Student: The target is a HIRAN domain-containing protein from a Clostridiales bacterium, possibly just one domain of it.

Target sequence: MTKFKENSITATSIKKQRWDIVKELNKSQKRGCVLDVLELEGSYALDNSEEIFEKLTVCDRLTVCESNDAPNKEMLTVMTEEGKTVGFLPGSISILPRLLLNKGCGIYCYVEYIDFTNKLLTIVVSLYVNNY

Starting minibinder: MSEEESLEEARERLLKRAEELKKAYEEYKKDRSEEKRKKALFALASFKNAVFAFLLLHPNEEDIAIEVIEELREIIEFLDKELEELRRRRQ

Structure prediction before any mutation:
């Protein structure tokens, strides 16, 4: 990376600020870094949602994969390490994780918040990438 | 999709997500309800996803992504702060 010289050129300074934003986003993608924080889709509709609420704990690790469980082919499935589906990544969120999975990167989620108000399961996760 | 997405397709998705984020933010600013907050935070996640996908697929075109990010910088910073506060409260 070339050091920033004392600069009389305003355009160069503006590009450095923009690069800092992009680099901040990219730097958060180191091993174990947060990619996104989002609410899973479909958790409320799972047949075993009460069992999931009782067993799942904040900080639990979840895996991300393609599976036939997903409501459509654009979504990715989020499951426990035992293989129990707990929800889905929306299609608009699944594009990057799918690309990374195809490149051999591991994608996992970290449970941040669980709610079962009115027996409607809600799971909020932080999405992580390994080996990016 | 296994096929390489063209620059035009990736750019169009990025711009679409940027517009959606702007709209969701403006709706949240008018109505600070939990529903509008969730929509705005989802739009932010979708936008960031599109930015990273764009940079992964077309790394030589980062200036396009940088310009869009900078246009939305205040919105992104506001919503990132909202997300961080929500995470603290949920711990």
């Amino acid at each position: 990376m070339t050091k920033f010289k004392e600069n009389s050129i305003t355009a160069t300074s503006i590009k450095k600020q923009r690069w800092d934003i992009v680099k901040e986003l990219n730097k958060s993608q180191k091993r174990g870094c947060v990619l996104d924080v989002l609410e899973l889709e479909g958790s409320y509709a799972l047949d075993n949602s009460e069992e999931i609420f009782e067993k799942l704990t904040v900080c639990d690790r979840l895996t991300v994969c393609e599976s036939n469980d997903a409501p459509n082919k654009e979504m990715l499935t989020v499951m426990t390490e035992e293989g129990k589906t707990v929800g889905f990544l929306p299609g608009s969120i699944s594009i990057l994780p799918r690309l990374l999975l195809n490149k051999g990167c591991g994608i996992y989620c970290y449970v941040e918040y669980i709610d079962f108000t009115n027996k409607l399961l809600t799971i909020v996760v932080s999405l992580y990438v390994n080996n990016y | 999709m296994s096929e390489e997405e063209s620059l035009e397709e990736a750019r169009e998705r990025l711009l679409k997500r940027a517009e959606e984020l702007k709209k969701a933010y403006e709706e949240y600013k008018k109505d600070r309800s939990e529903e509008k907050r969730k929509k705005a935070l989802f739009a932010l996640a979708s936008f960031k996803n599109a930015v990273f996908a764009f940079l992964l697929l077309h790394p030589n075109e980062e200036d396009i992504a940088i310009e869009v990010i900078e246009e939305l910088r205040e919105i992104i910073e506001f919503l990132d702060k909202e997300l961080e506060e929500l995470r603290r409260r949920r711990q």

Tutor: All structures and binding outcomes here are computed, not measured.

Student: The starting design is our reference, the best so far. Its F52 rests against target L25, L35 and L96, and its R73 grazes target Q17. Is F52D+R73I predicted to bind less well?

Tutor: Yes, far less well, with no reliable placement on the target. Burying a charged aspartate among leucines is the likely cost, though the mutations aren't separated.

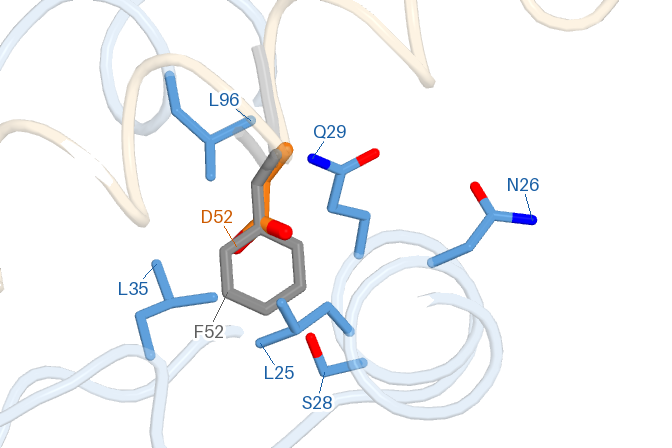
F52D near target L25, L35 and L96, with the old side chain gray, the new one orange and target residues blue. Dashes in these pictures mark polar contacts in a single prediction; the text follows the consensus of the predictions, so the two can differ.

Student: Binder R13 lies against target I95, and K48 against target L25. Could you help me understand how R13K+K48H affects recognition?

Tutor: Predicted recognition suffers badly, and no convincing complex forms. Both replacements are shorter, so they may not reach those hydrophobic partners.

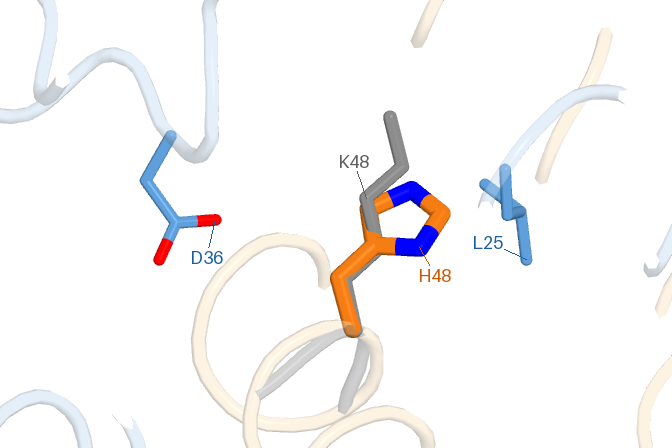
K48H overlaid on the reference pose, near target L25 and D36.

Student: Binder E62 and E67 have no lasting target contact. What is the expected outcome of E62D+E67Q?

Tutor: Probably diminished binding. D62 brushes target I21, Q67 stays clear, and binder N49 loses its hydrogen bond to the target's L96 backbone. These small differences don't clearly explain the decline.

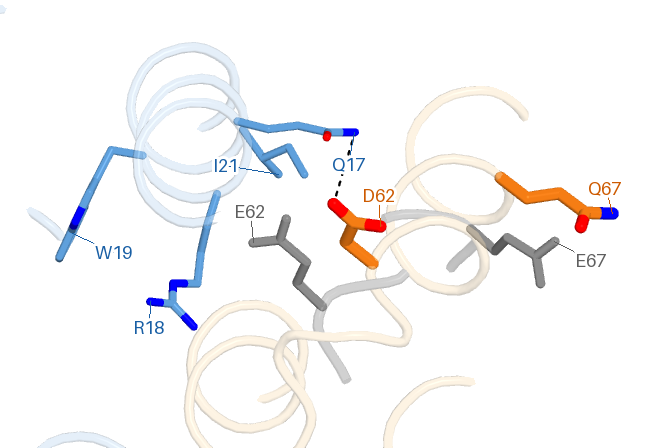
E62D+E67Q with target Q17, R18, W19 and I21.

Student: Binder S46 hydrogen-bonds to target S92, A53 skims target I95, L96 and L99, and E62 has no regular partner. Tell me plainly whether S46L+A53F+E62L helps or harms.

Tutor: It harms predicted binding greatly, leaving no dependable pose. Leucine can't make serine's hydrogen bond, and larger side chains at 46 and 53 may crowd the interface.

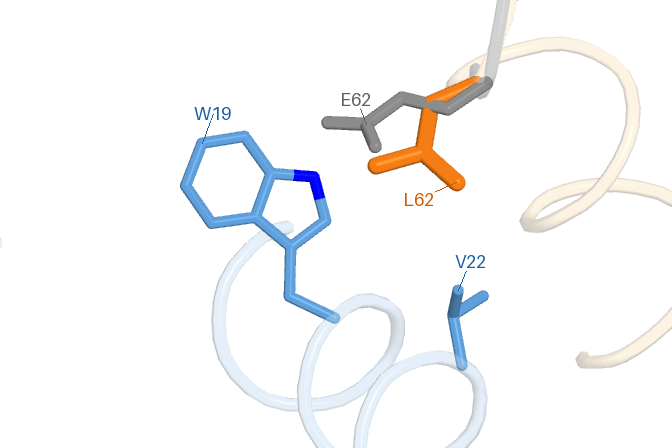
E62L overlaid on the reference pose, near target W19 and V22.

Student: Besides that S46 bond, binder L57 leans on target L99. Is S46D+L57I predicted to bind less well than the reference?

Tutor: Yes, much less well; the binder finds no clear position. Aspartate brings charge beside target I93, and isoleucine branches closer to the backbone than leucine. Either might spoil a close fit.

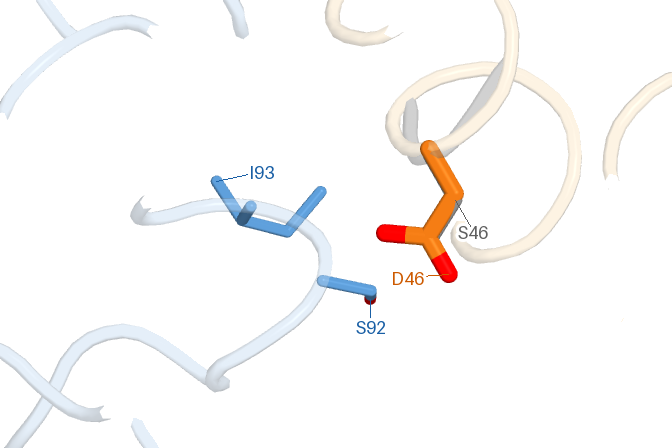
S46D overlaid on the reference pose, beside target S92 and I93.

Student: Binder L56 touches target L99 and K103, while N60 sits in a loop without steady contact. How does L56F+N60E affect recognition?

Tutor: Predicted recognition improves, making this the reference. F56 keeps those partners and adds target L96 and L100, while E60 gains none. Fuller coverage of the leucine patch is a plausible reason, though N60E could contribute.

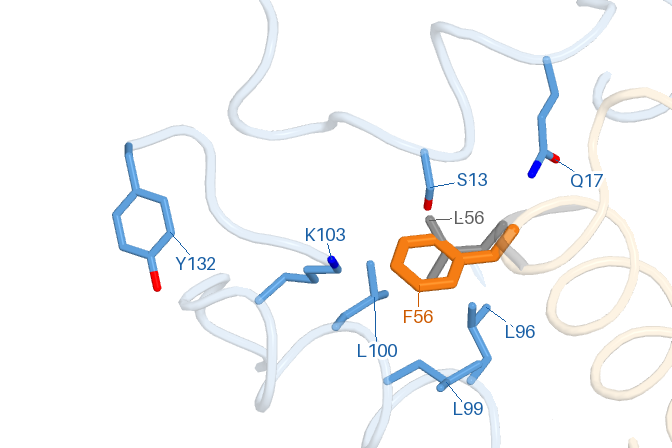
L56F among target L96, L99, L100 and K103.

Student: Binder N49 contacts target L35 and I93 and hydrogen-bonds to the backbone of I93 and L96. Binder L55 has no consistent partner. What should I expect from N49Q+L55E?

Tutor: Probably greatly diminished binding, with no trustworthy complex. Glutamine may be too long for this snug site, and the new charge at 55 may also hurt.

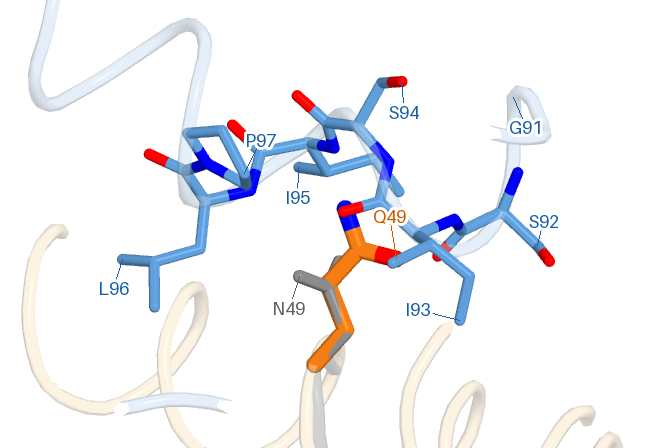
N49Q overlaid on the reference pose, near target S92, I93 and L96.

Student: Binder R17 just reaches target S92, the hydrogen-bond partner of S46. Does R17S+S46Q help or harm?

Tutor: It harms predicted binding. S17 loses touch, and Q46 lies against target S92 and I93 without the bond. The binder shifts: its N49 trades a backbone bond from target I93 to S92, its P59 meets target R18, and its R73 nears the like-charged target K27. The longer glutamine may be displacing it.

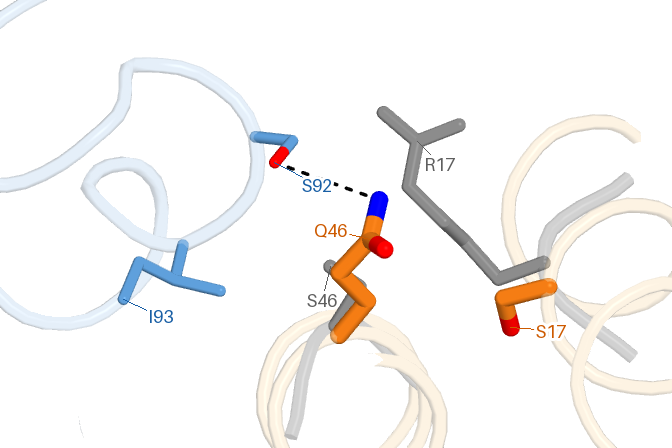
R17S+S46Q with target S92 and I93.

Student: Binder L57 sits on target L99, and R90 on target Y113. Is L57K+R90K predicted to bind less well?

Tutor: Yes, by a wide margin, and its placement is uncertain. Lysine puts charge against a leucine at 57, and at 90 lacks arginine's flat end, which suits aromatic rings. Either could matter.

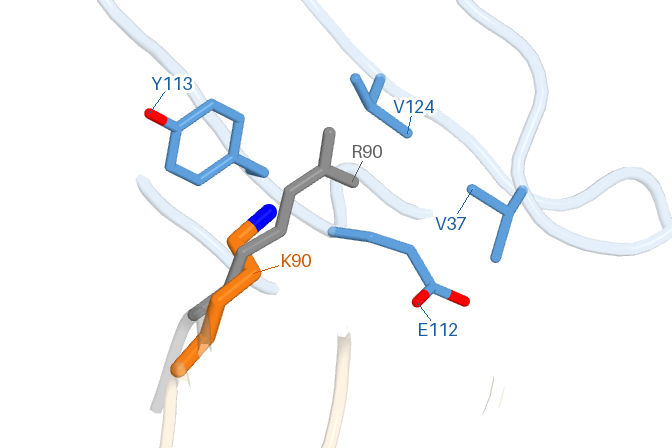
R90K overlaid on the reference pose, near target V37, E112 and Y113.

Student: Binder N49 bonds to the backbone of target I93 and L96, while loop residue E61 has no stable contact. What does N49A+E61D do to recognition?

Tutor: Predicted recognition improves greatly, and this becomes the reference. A49 gives up the bonds and lightly touches target L35, S92, I93, I95 and L96; D61 stays free. The pose shifts, bringing binder L55 against target R18. I infer that a small nonpolar residue lets the helix settle better, since burying an amide has a cost even when it hydrogen-bonds. E61D's share is unknown.

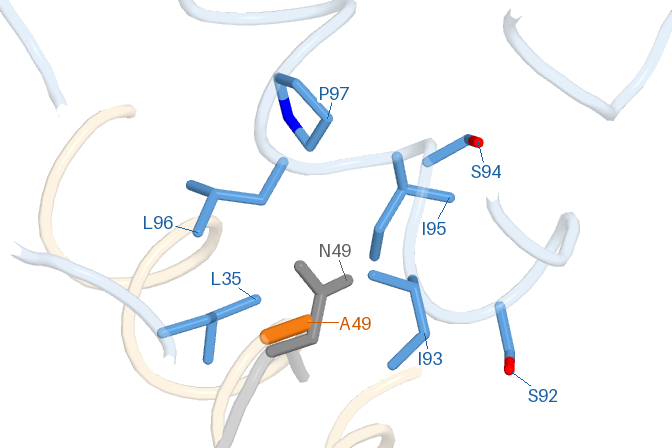
N49A amid target L35, S92, I93, I95 and L96.

Student: Binder R13 still meets target I95, and L57 target L99. What is the expected outcome of R13W+L57M?

Tutor: Probably much weaker binding. W13 keeps the I95 contact, but M57 only grazes L99, and binder R87 loses its salt bridge to target E112. Leucine's shape may matter at 57, or the bulky tryptophan may disturb the fit.

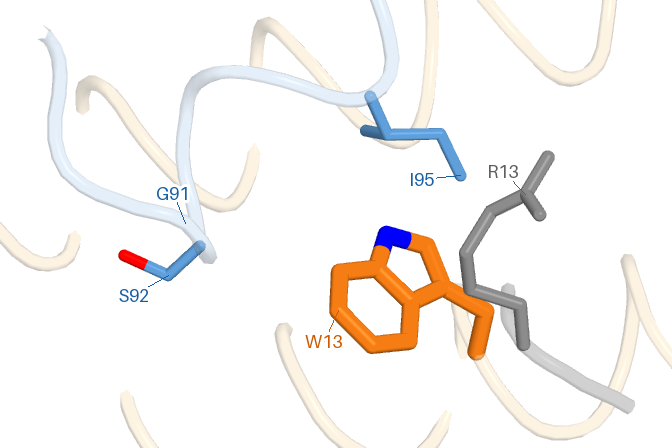
R13W near target G91, S92 and I95.

Student: Binder K48 lies along target L25 and bonds to its backbone, and A49 has those light contacts around target I93. Plainly, does K48F+A49F help or harm?

Tutor: It harms severely, with no credible complex predicted. Phenylalanine can't supply lysine's hydrogen bond, and there is probably no room for a ring at 49.

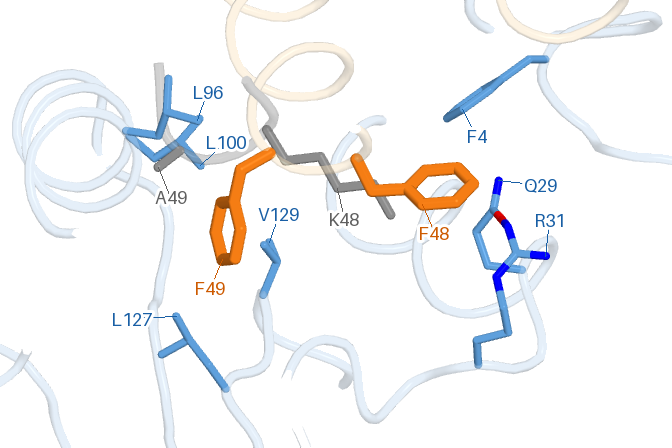
K48F+A49F with target residues including Q29, L96 and L100.

Student: Binder F56 now contacts target L99 and L100, R73 has no steady partner, and D80 touches target K27. Is F56I+R73I+D80N predicted to bind less well?

Tutor: No, better, so it takes over as the reference. I56 contacts target L99, L100 and K103, I73 stays unengaged, and N80 hydrogen-bonds to the target's L25 backbone. Binder K48 also reaches target L35. Asparagine can donate a bond to a backbone carbonyl, unlike charged aspartate, which may help, but no mutation can take sole credit. R73I's presence here also points to F52D as the earlier culprit.

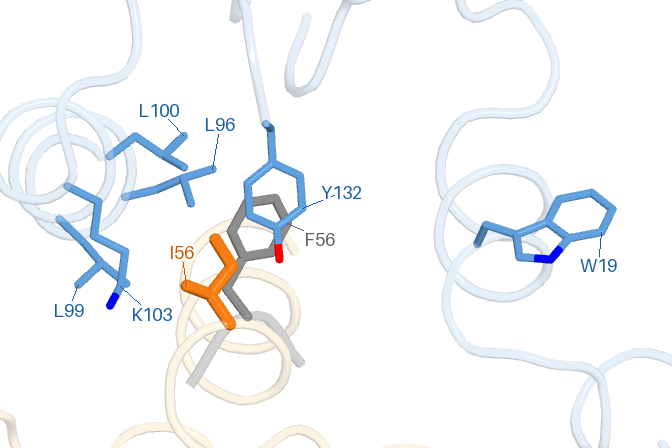
F56I near target L96, L99, L100 and K103.

Student: Binder V51 touches target L25, and I66 target I21. Could you explain the effect of V51L+I66L on recognition?

Tutor: Predicted recognition looks essentially the same, so the reference stays. L51 only skims L25, L66 keeps I21, and binder R17 gains a bond to the target's S92 backbone. These conservative swaps seem tolerated together.

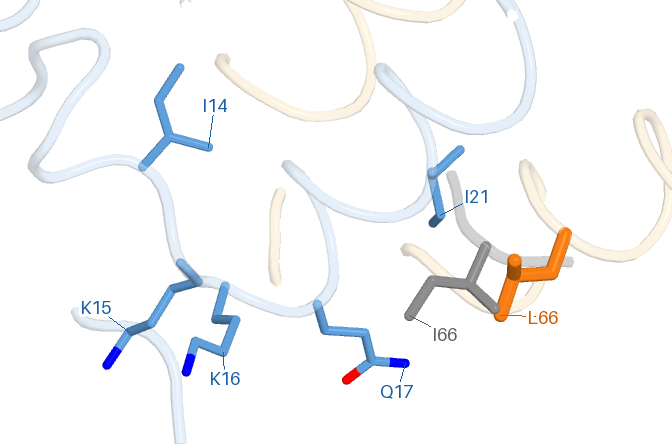
I66L near target I14, Q17 and I21.

Student: Binder F52 nestles among target V22, L25, V34, L35 and L96. Binder P59 brushes target R18, and I66 meets target I21. What is expected of F52I+P59A+I66K?

Tutor: Probably diminished binding. I52 loses V34 and L35, A59 loses touch, and K66 still meets I21. The pose shifts, with binder R17 bonding to the target's S92 backbone and binder A45 reaching target I93. Isoleucine probably underfills the ring's pocket, though the other mutations may contribute.

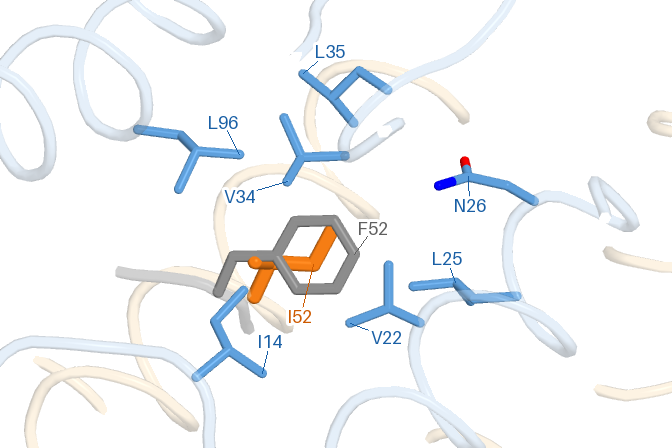
F52I among target V22, L25, V34, L35 and L96.

Student: Binder S46 hydrogen-bonds to target S92, and E84 to target S28. Does S46F+E84K help or harm?

Tutor: It harms predicted binding greatly. The binder adopts a different pose, with F46 on target V34, L35, D36 and V37, and K84 unpartnered. Both hydrogen bonds are gone, and the ring probably can't fit where serine sat.

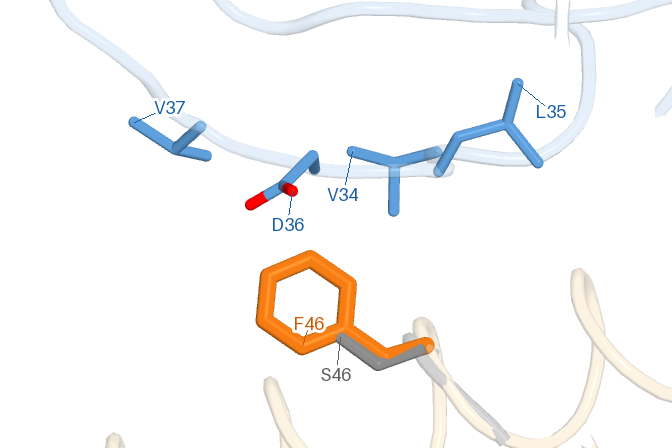
S46F near target V34 through V37, with the old binder overlaid on the new pose.

Student: Binder R13 rests on target I95, and N80 bonds to the target's L25 backbone. Is R13Y+N80F predicted to bind less well than the reference?

Tutor: Yes, far less well, without a settled pose. Phenylalanine can't make asparagine's bond, and tyrosine may fit poorly where flexible arginine lay.

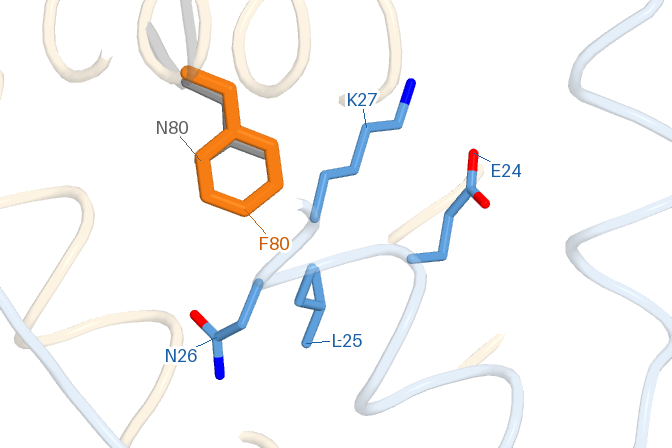
N80F overlaid on the reference pose, near target E24 through K27.

Student: Binder A53 lightly touches target I95, L96 and L99, I73 has no regular contact, and R90 lies on target Y113. How does A53M+I73F+R90L affect recognition?

Tutor: Predicted recognition suffers greatly. M53 presses on target I95, F73 grazes target E24, and L90 meets target Y113 and V124. Binder A49 and L86 gain target L96 and V37 respectively, but binder F52 loses target L35. Bulk at 53 may loosen the central fit, although the contacts hardly explain so large a drop.

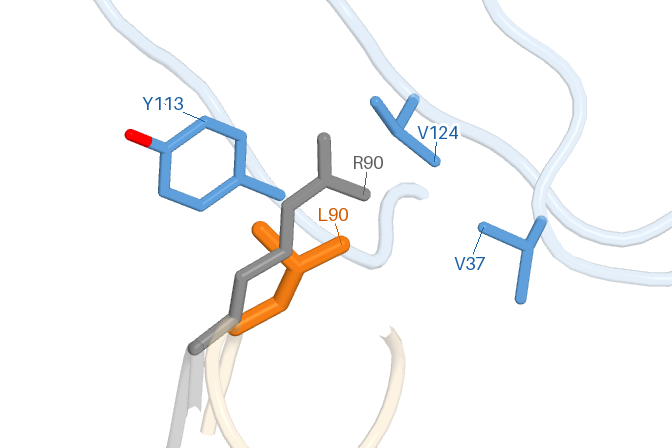
R90L beside target V37, Y113 and V124.

Student: Binder K48 contacts target L25, N26 and L35, hydrogen-bonding to N26 and the L25 backbone. Binder I69 brushes target I21 and L25. What is the expected outcome of K48V+I69Q?

Tutor: Probably much weaker binding, with no reliable arrangement. Valine lacks lysine's reach and its amine, while glutamine puts a polar group beside hydrophobic residues.

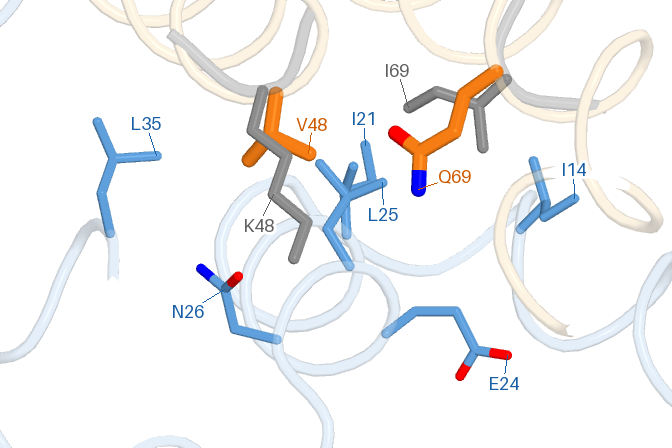
K48V+I69Q overlaid on the reference pose, near target I21, L25, N26 and L35.

Student: Which design is best overall, and what does this target want?

Tutor: The best carries N49A+L56I+N60E+E61D+R73I+D80N relative to the start. It is predicted to bind far better, with a confidently modelled interface.

Final sequence: MSEEESLEEARERLLKRAEELKKAYEEYKKDRSEEKRKKALFALASFKAAVFAFLILHPEDEDIAIEVIEELIEIIEFLNKELEELRRRRQ

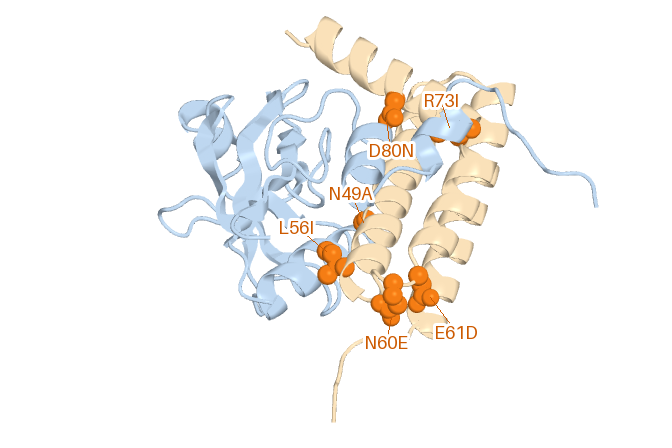
The final complex, with the target pale blue, the binder pale orange and side chains changed from the start as orange spheres.

Tutor: The predictions favor a hydrophobic center on the binder's second helix. F52 fills the pocket around target L25, L35 and L96. Isoleucine or phenylalanine at 56 covers target L99 and L100, with leucine at 57 alongside. Small residues suit the stretch facing target S92 through L96: serine at 46 for its hydrogen bond, and alanine at 49 and 53.

Around that center, they favor binder K48 and N80 bonding to the target's L25 backbone, E84 bonding to target S28, and arginines at 13 and 90 against target I95 and Y113. The model also has salt bridges from binder E4 to target K103, K38 to target E39, and R87 to target D36 and E112, though those binder positions were never varied.

Since mutations always came in groups, advice on any single position is an inference. Still, the predictions argue against bulk at 46, 49 or 53, charge at 52 or 57, and giving up the hydrogen-bond donors at 48 and 80.